# A nanobody against a Nitrospirota DUF5666 protein

The surface this nanobody covers is a patch of strands and neighbouring loops on a DUF5666 domain-containing protein from Nitrospirota, mixing charged side chains with hydrophobic ones. All structures and binding outcomes here come from computation, not measurement.

Target: MVRTKCGNISRMIMAGIILAGMSAAAYGGTVSAVQIAQRLDKTKHTTAEIKSFLKGLKGQQVQADGRVNDVRIGKKNAKVVVLVKVPERSQEFVVDVQMETNAAEKFRKDERVACTGEFVRHNNFTLNGVVIKGSCKK

Starting nanobody: QVQLQESGGGLVQAGGSLRLSCVASGRRVRLHIMVWFRQAPGKERKFVAAIYSDILNYAESVKGRFTISRDNAKNTVHLQMNSLKPEDTAVYYCHSENDLEDEHYWGKGTQVTVSS

Predicted structure:
Amino acid sequence: MVRTKCGNISRMIMAGIILAGMSAAAYGGTVSAVQIAQRLDKTKHTTAEIKSFLKGLKGQQVQADGRVNDVRIGKKNAKVVVLVKVPERSQEFVVDVQMETNAAEKFRKDERVACTGEFVRHNNFTLNGVVIKGSCKK
Amino acid sequence: QVQLQESGGGLVQAGGSLRLSCVASGRRVRLHIMVWFRQAPGKERKFVAAIYSDILNYAESVKGRFTISRDNAKNTVHLQMNSLKPEDTAVYYCHSENDLEDEHYWGKGTQVTVSS
């Protein structure tokens, strides 16, 4: 039981947000890439809300349905780059699905895939998406 | 091992246009994420636009005015800048990255100055 003392209203508010705000963590389910993209929308959420949401994604499973844009092969691992359509937006949300090279090699550009994996990080600046570590099915 | 050279900067009146180019040499950057950043005097370097394959991303402040594109045959990335504003005045830097290979390269920058 973590004890929170009075006189630190900011800590109480942040703790309340963390405990109450993460539906996937609270319910044991997965968070969809669409939900992530919507929660990262800076026109609808404050910087503090977005930061709190991203902190709560650590260790969570993410589900992403989309199309393969590319398969990137590196020395140690590979990524399947998946584009996810977000309602009311023209720009697709990018999900990099990190996996073993032999698994990634079976995917081709423009295939429809359903992917799941553990949240790794947000790509804030360059491709505006997330990295997950997991797998995809055709 | 990759050298990046920006060009196309200069002085332009508000409402005008400029086209920046970034030529890579040393190796092919087709599989890299190519990024434009800009830095106004006394400020931190800020993201402008990125391209990988047909995936495009823009800072909100430049959407609809700037277009990033690439020419893989010439190992070159472009930034078409239209409807320029004085707020766009900055040094523009080209950046090339491939995080699967832990590769990151920067150009030396090109000055863009937009007068009122």

Numbering is sequential along each chain, rather than by an antibody scheme. Each mutant is built from, and compared with, the parent, meaning the best design so far.

## 1. Y52→F + S53→G

Does Y52→F + S53→G push the binder's affinity up or down?

Prediction: Down. In the parent's CDR2, Y52 hydrogen-bonds to the target's D70 and rests against D70 and R72, while S53 grazes the target's N69 and K109. The mutant cannot be placed reliably. Losing the tyrosine hydroxyl or loosening the loop with glycine could be responsible.

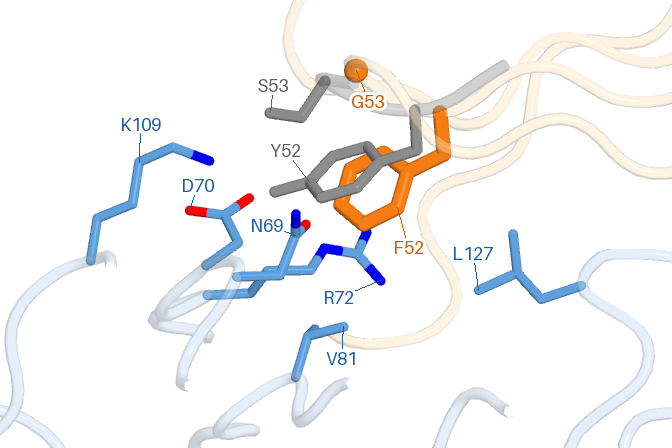
Y52→F and S53→G near the target's D70 and R72, with old side chains gray, new ones orange and target residues blue. These views use one predicted model apiece and draw its polar contacts as dashes; the discussion ignores those that don't recur across predictions.

## 2. I33→M + Y52→P

Is I33→M + Y52→P affinity-enhancing, affinity-reducing or neutral?

Prediction: Strongly affinity-reducing. CDR1's I33 lies against the target's L127, and methionine is a floppier substitute. Proline strips away Y52's aromatic ring and hydroxyl and constrains the backbone. No dependable complex emerges, and the blame cannot be divided.

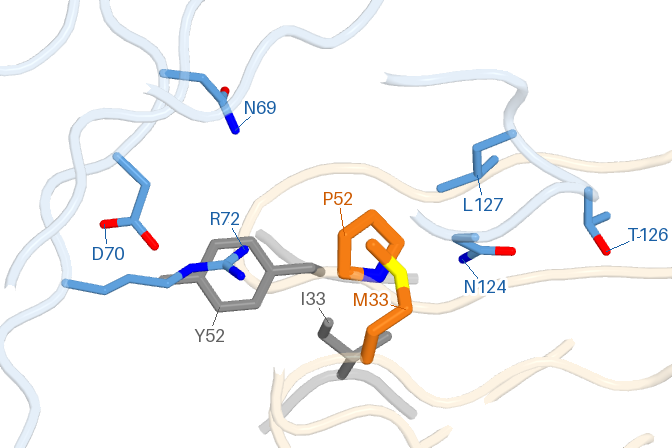
Y52→P and I33→M near the target's D70, R72 and L127.

## 3. V35→N + I55→T

Is binding impaired by V35→N + I55→T?

Prediction: Yes, severely. V35 of CDR1 meets the target's T126, and I55 of CDR2 nestles among the target's N69, L83 and V94. Both become polar, plausibly weakening hydrophobic packing, and the binder's position becomes uncertain.

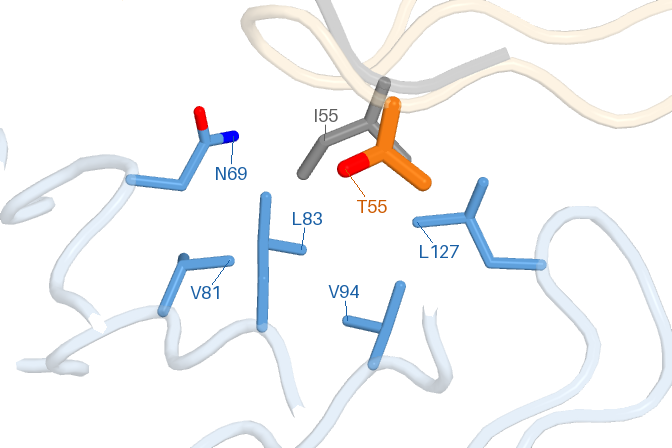
I55→T near the target's N69, L83 and V94.

## 4. S53→P

Is S53→P a neutral change for binding?

Prediction: No, it is detrimental. Proline brushes the target's D70 instead of N69 and K109. The binder's Y52 trades D70 for the target's R72 and V81, L31 gains a backbone hydrogen bond to R72, and D54 loses its bond to N69. These exchanges give no clear explanation, though proline may strain CDR2.

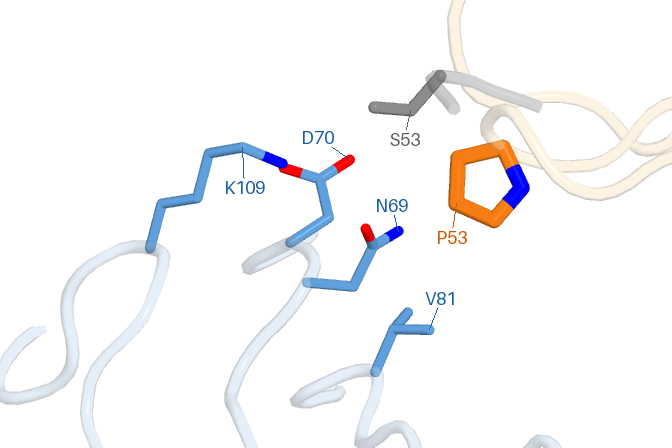
S53→P near the target's N69, D70 and K109.

## 5. I55→E + E101→W

Could I55→E + E101→W boost affinity?

Prediction: No, it likely reduces binding sharply. Glutamate brings a charge to a spot facing the target's hydrophobic L83 and V94. In CDR3, tryptophan replaces a side chain that touches the target's K75 and hydrogen-bonds to its backbone. Either could be costly, and no trustworthy arrangement is found.

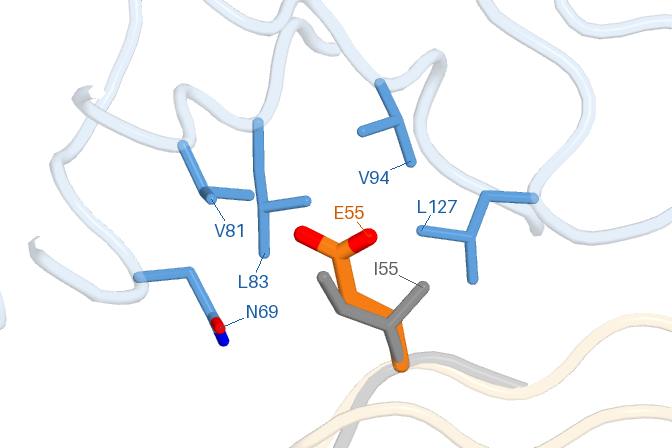
I55→E, laid onto the parent's pose, near the target's L83 and V94.

## 6. L56→T

Does L56→T weaken or strengthen the association?

Prediction: Neither, so the parent stays. This CDR2 residue hydrogen-bonds to the target's Q91 through its backbone, which threonine does too. The binder's L31 and Y52 gain hydrogen bonds to the target's R72, while Y52 loses packing against D70. The leucine side chain seems dispensable.

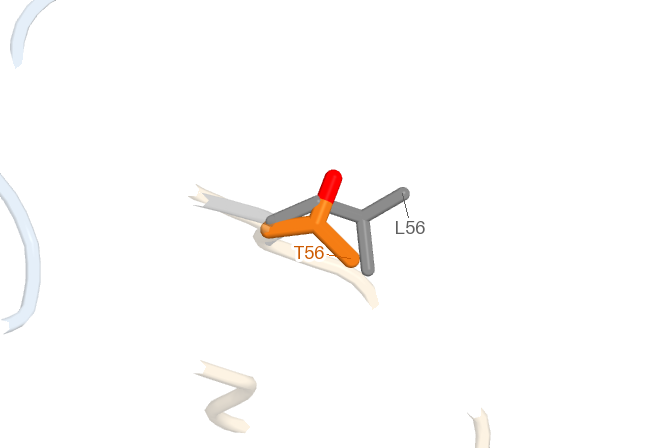
L56→T, with no target residue close enough to be drawn.

## 7. N57→L + D99→Y

Which way does N57→L + D99→Y move affinity?

Prediction: Far down. CDR2's N57 hydrogen-bonds to the backbone of the target's T126, which a leucine side chain cannot do. CDR3's D99 forms salt bridges with the target's R72, K79 and R121, and tyrosine lacks the necessary charge. The mutant finds no convincing placement.

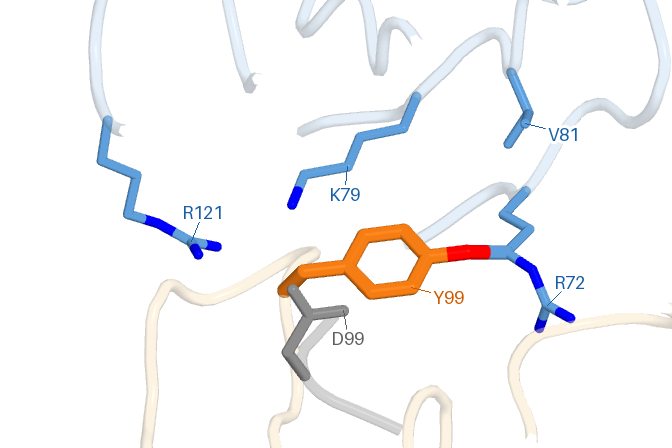
D99→Y near the target's R72, K79 and R121.

## 8. I33→R + D99→Y

Would you class I33→R + D99→Y as enhancing, reducing or neutral for affinity?

Prediction: Greatly reducing. The binder again gives up D99's salt bridges, and arginine replaces a hydrophobic contact with the target's L127. Both changes make it more positive against an already basic surface, a plausible reason why no reliable complex forms.

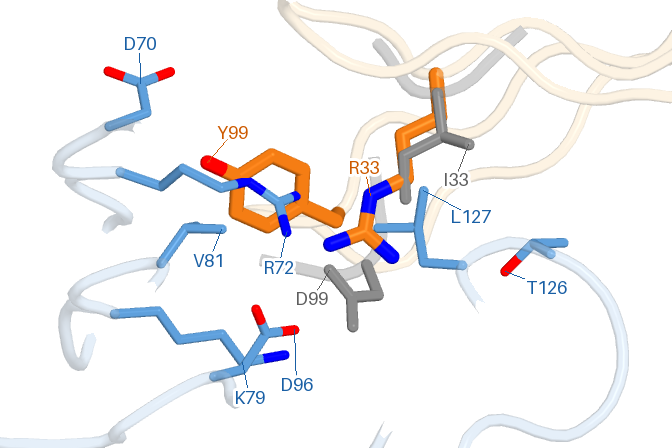
D99→Y and I33→R, laid onto the parent's pose, near the target's R72, K79 and L127.

## 9. A50→M + S53→D

Does A50→M + S53→D impair binding?

Prediction: Yes, badly. CDR2's small A50 sits against the target's T126, where methionine may not fit. Aspartate at 53 puts a negative charge near the target's K109 but also its acidic D70. With the binding geometry unresolved, both remain suspects.

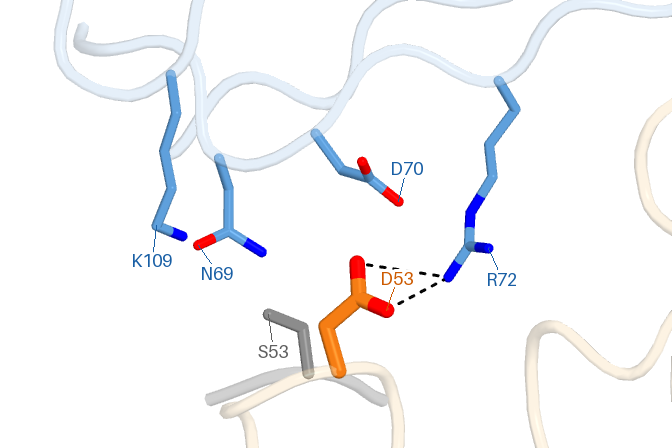
S53→D near the target's N69, D70 and K109.

## 10. A50→Y + S53→N

Is A50→Y + S53→N neutral as far as binding goes?

Prediction: No, it is detrimental. Tyrosine greatly enlarges the side chain facing the target's T126, and asparagine enlarges a lightly engaged serine. Again the binder has no settled position. Crowding at 50 would fit both substitutions there, but neither is tested without a change at 53.

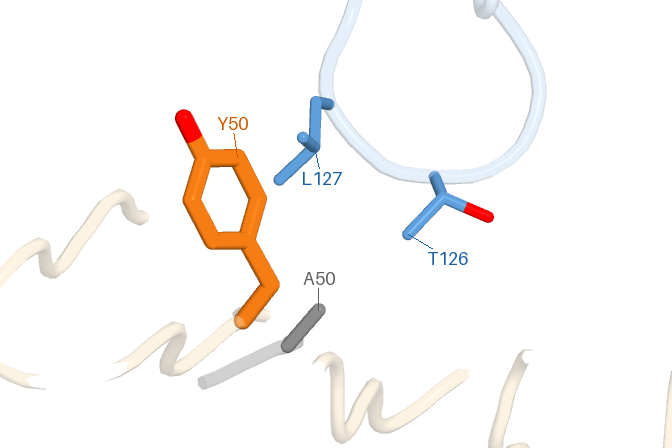
A50→Y near the target's T126 and L127.

## 11. V35→T + L56→N

Could V35→T + L56→N strengthen binding?

Prediction: No, it likely stays level, and the parent is kept. Threonine only skims the target's F125 and T126, and asparagine loses the backbone bond to Q91. The binder's I33 leaves the target's L127, Y52 shifts from D70 toward R72 and V81, and L31 bonds to R72. Threonine's valine-like shape may explain the tolerance.

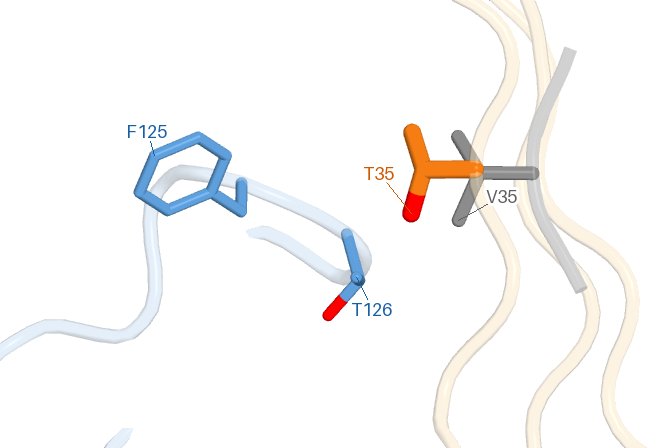
V35→T near the target's F125 and T126.

## 12. N98→T

Does N98→T loosen or tighten the association?

Prediction: It loosens it. CDR3's N98 hydrogen-bonds to the target's R72. The shorter, branched threonine may miss that partner or reshape the loop, but the mutant's placement is too uncertain to tell.

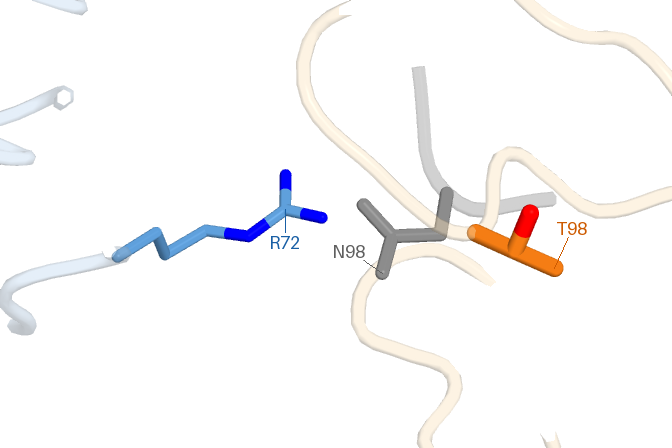
N98→T near the target's R72.

## 13. I33→L + L100→G

Does I33→L + L100→G send affinity up or down?

Prediction: Down. Leucine alters the shape presented to the target's L127. Glycine removes the CDR3 side chain lying along the target's R72, I73, G74 and K79. That looks the bigger loss, although the changes are not separated and no firm complex emerges.

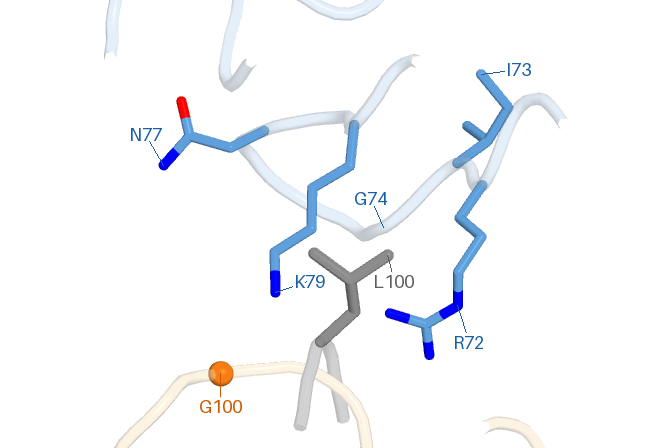
L100→G near the target's R72, I73, G74 and K79.

## 14. L56→T + L100→F

How does L56→T + L100→F classify: affinity-enhancing, affinity-reducing or neutral?

Prediction: Affinity-enhancing, and this mutant becomes the parent. F100 spreads over the target's G74, N77, A78 and K79, while T56 only grazes Q91. The binder's R30 and L31 engage the target's R72, offsetting lost contacts from Y52 to D70 and D99 to R72, though its R27 nears the like-charged K75. Since L56→T alone is predicted neutral, the broad phenylalanine ring probably supplies the gain.

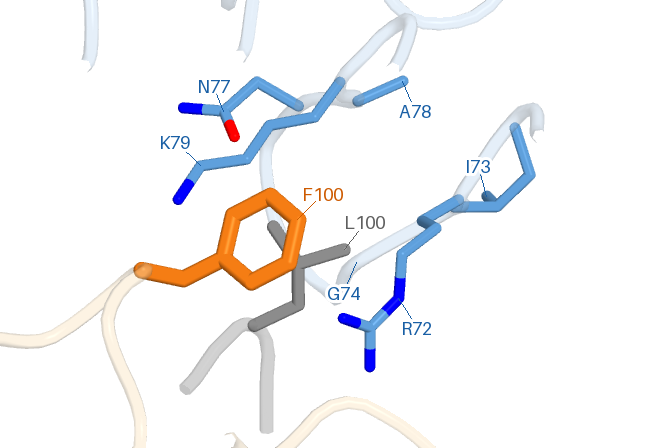
L100→F near the target's G74, N77, A78 and K79.

## 15. H32→N + E97→W

Is binding impaired by H32→N + E97→W?

Prediction: Not at all; it is enhanced, and both changes carry forward. CDR1's H32 brushes the target's R72, whereas N32 has no steady partner. In CDR3, tryptophan turns a glancing touch on the target's N123 into real packing. The binder's D99 regains its R72 salt bridge and F100 adds R72 and I73, while backbone bonds from R30 to R72 and D99 to R121 disappear. Closer CDR3 packing may help, but neither change is isolated.

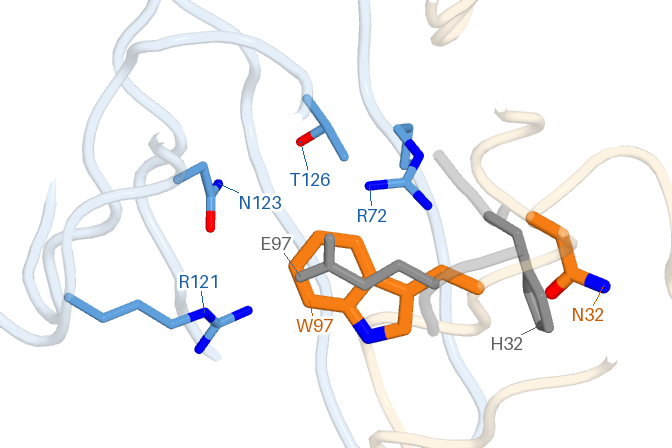
E97→W and H32→N near the target's N123 and R72.

## 16. F100→S

Is F100→S a neutral change for binding?

Prediction: No, it is detrimental. Serine hydrogen-bonds to the target's K79 but abandons the ring's packing across R72, I73, G74, A78 and K79. The binder's D99 switches from the target's R72 to R121, and E101 pairs with the target's K76. These polar gains apparently cannot replace a large hydrophobic surface.

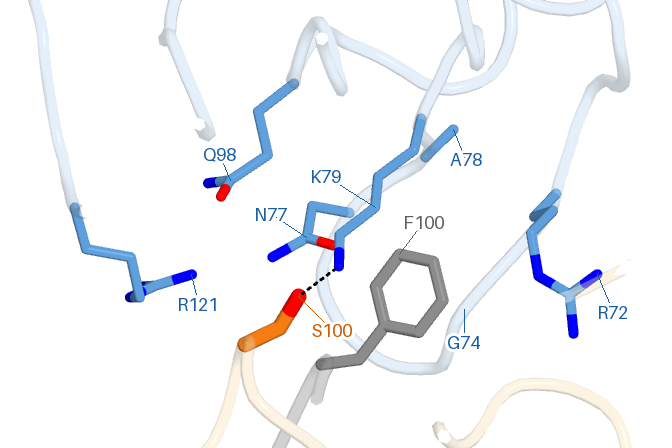
F100→S near the target's R72, G74, A78 and K79.

## 17. D99→V

Could D99→V boost affinity?

Prediction: No, it likely reduces binding drastically. Valine relieves D99's proximity to the target's like-charged D96 but forfeits salt bridges with R72 and K79, and the binder can no longer be positioned with confidence. This lone change, consistent with both D99→Y mutants, suggests that negative charge matters here.

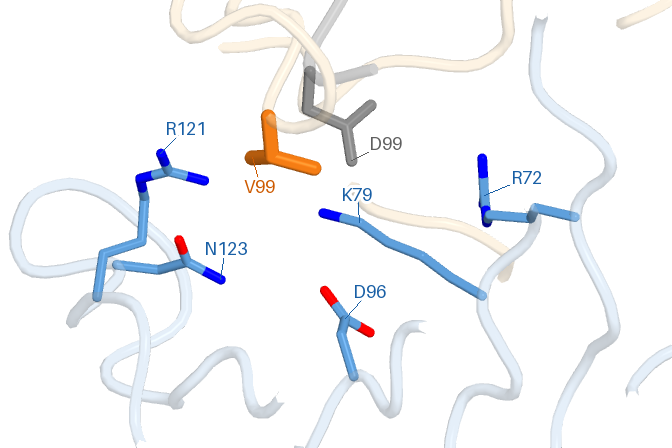
D99→V near the target's R72, K79 and D96.

## 18. L31→E

Does L31→E weaken or strengthen the association?

Prediction: It strengthens it, and the change is kept. This CDR1 position retains its backbone hydrogen bond to the target's R72, while the binder's D54 loses its bond to N69. The contacts do not explain the gain. General attraction to the basic surface is possible, though no new salt bridge appears.

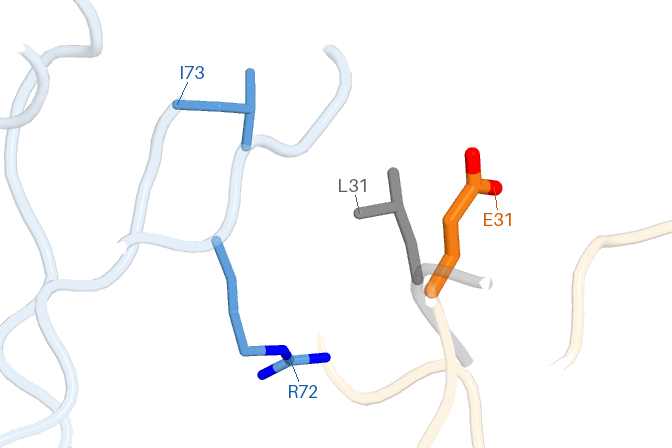
L31→E near the target's R72 and I73.

## The resulting design

The best design carries L31→E + H32→N + L56→T + E97→W + L100→F. It is predicted to bind far better than the start, with moderate confidence in the modelled interface.

Final nanobody: QVQLQESGGGLVQAGGSLRLSCVASGRRVRENIMVWFRQAPGKERKFVAAIYSDITNYAESVKGRFTISRDNAKNTVHLQMNSLKPEDTAVYYCHSWNDFEDEHYWGKGTQVTVSS

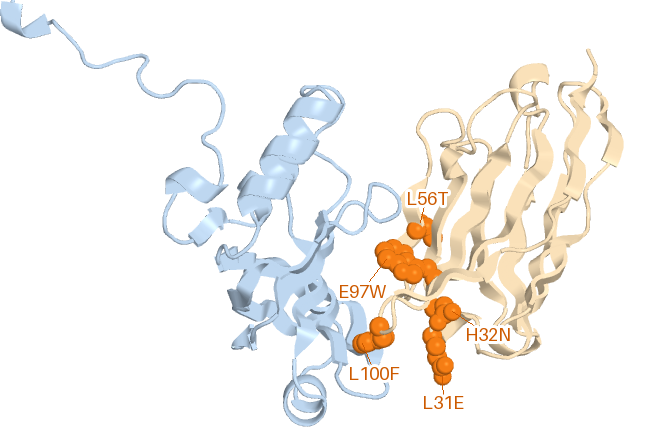
The whole final complex, with the target pale blue, the binder pale orange and side chains that differ from the start as orange spheres.

## What does this target want from a binder?

The clearest preferences lie in CDR3. The predictions favor aspartate at binder position 99, pairing with the target's R72 and K79, and a large hydrophobic side chain at 100, with phenylalanine the best tried. They also favor asparagine over threonine at 98, glutamate over leucine at 31, and N32 with W97 as a pair.

In CDR2, the binder's Y52 finishes against the target's R72, V81 and L127 and hydrogen-bonds to D96. The binder's S53 bonds to D70, D54 pairs with K109, and N57 bonds to the backbone of T126. Hydrophobic support comes from the binder's I55 against the target's L83 and V94, I33 against L127, and V35, F47 and A50 around T126. Position 56 tolerates small polar residues, and 35 accepts threonine.

The predictions argue against removing the charge at 99, shrinking 100 or putting proline at 53. Less certainly, because the evidence comes from paired changes, they discourage replacing I33, Y52 or N57, adding bulk at 50, and making 55 polar or charged.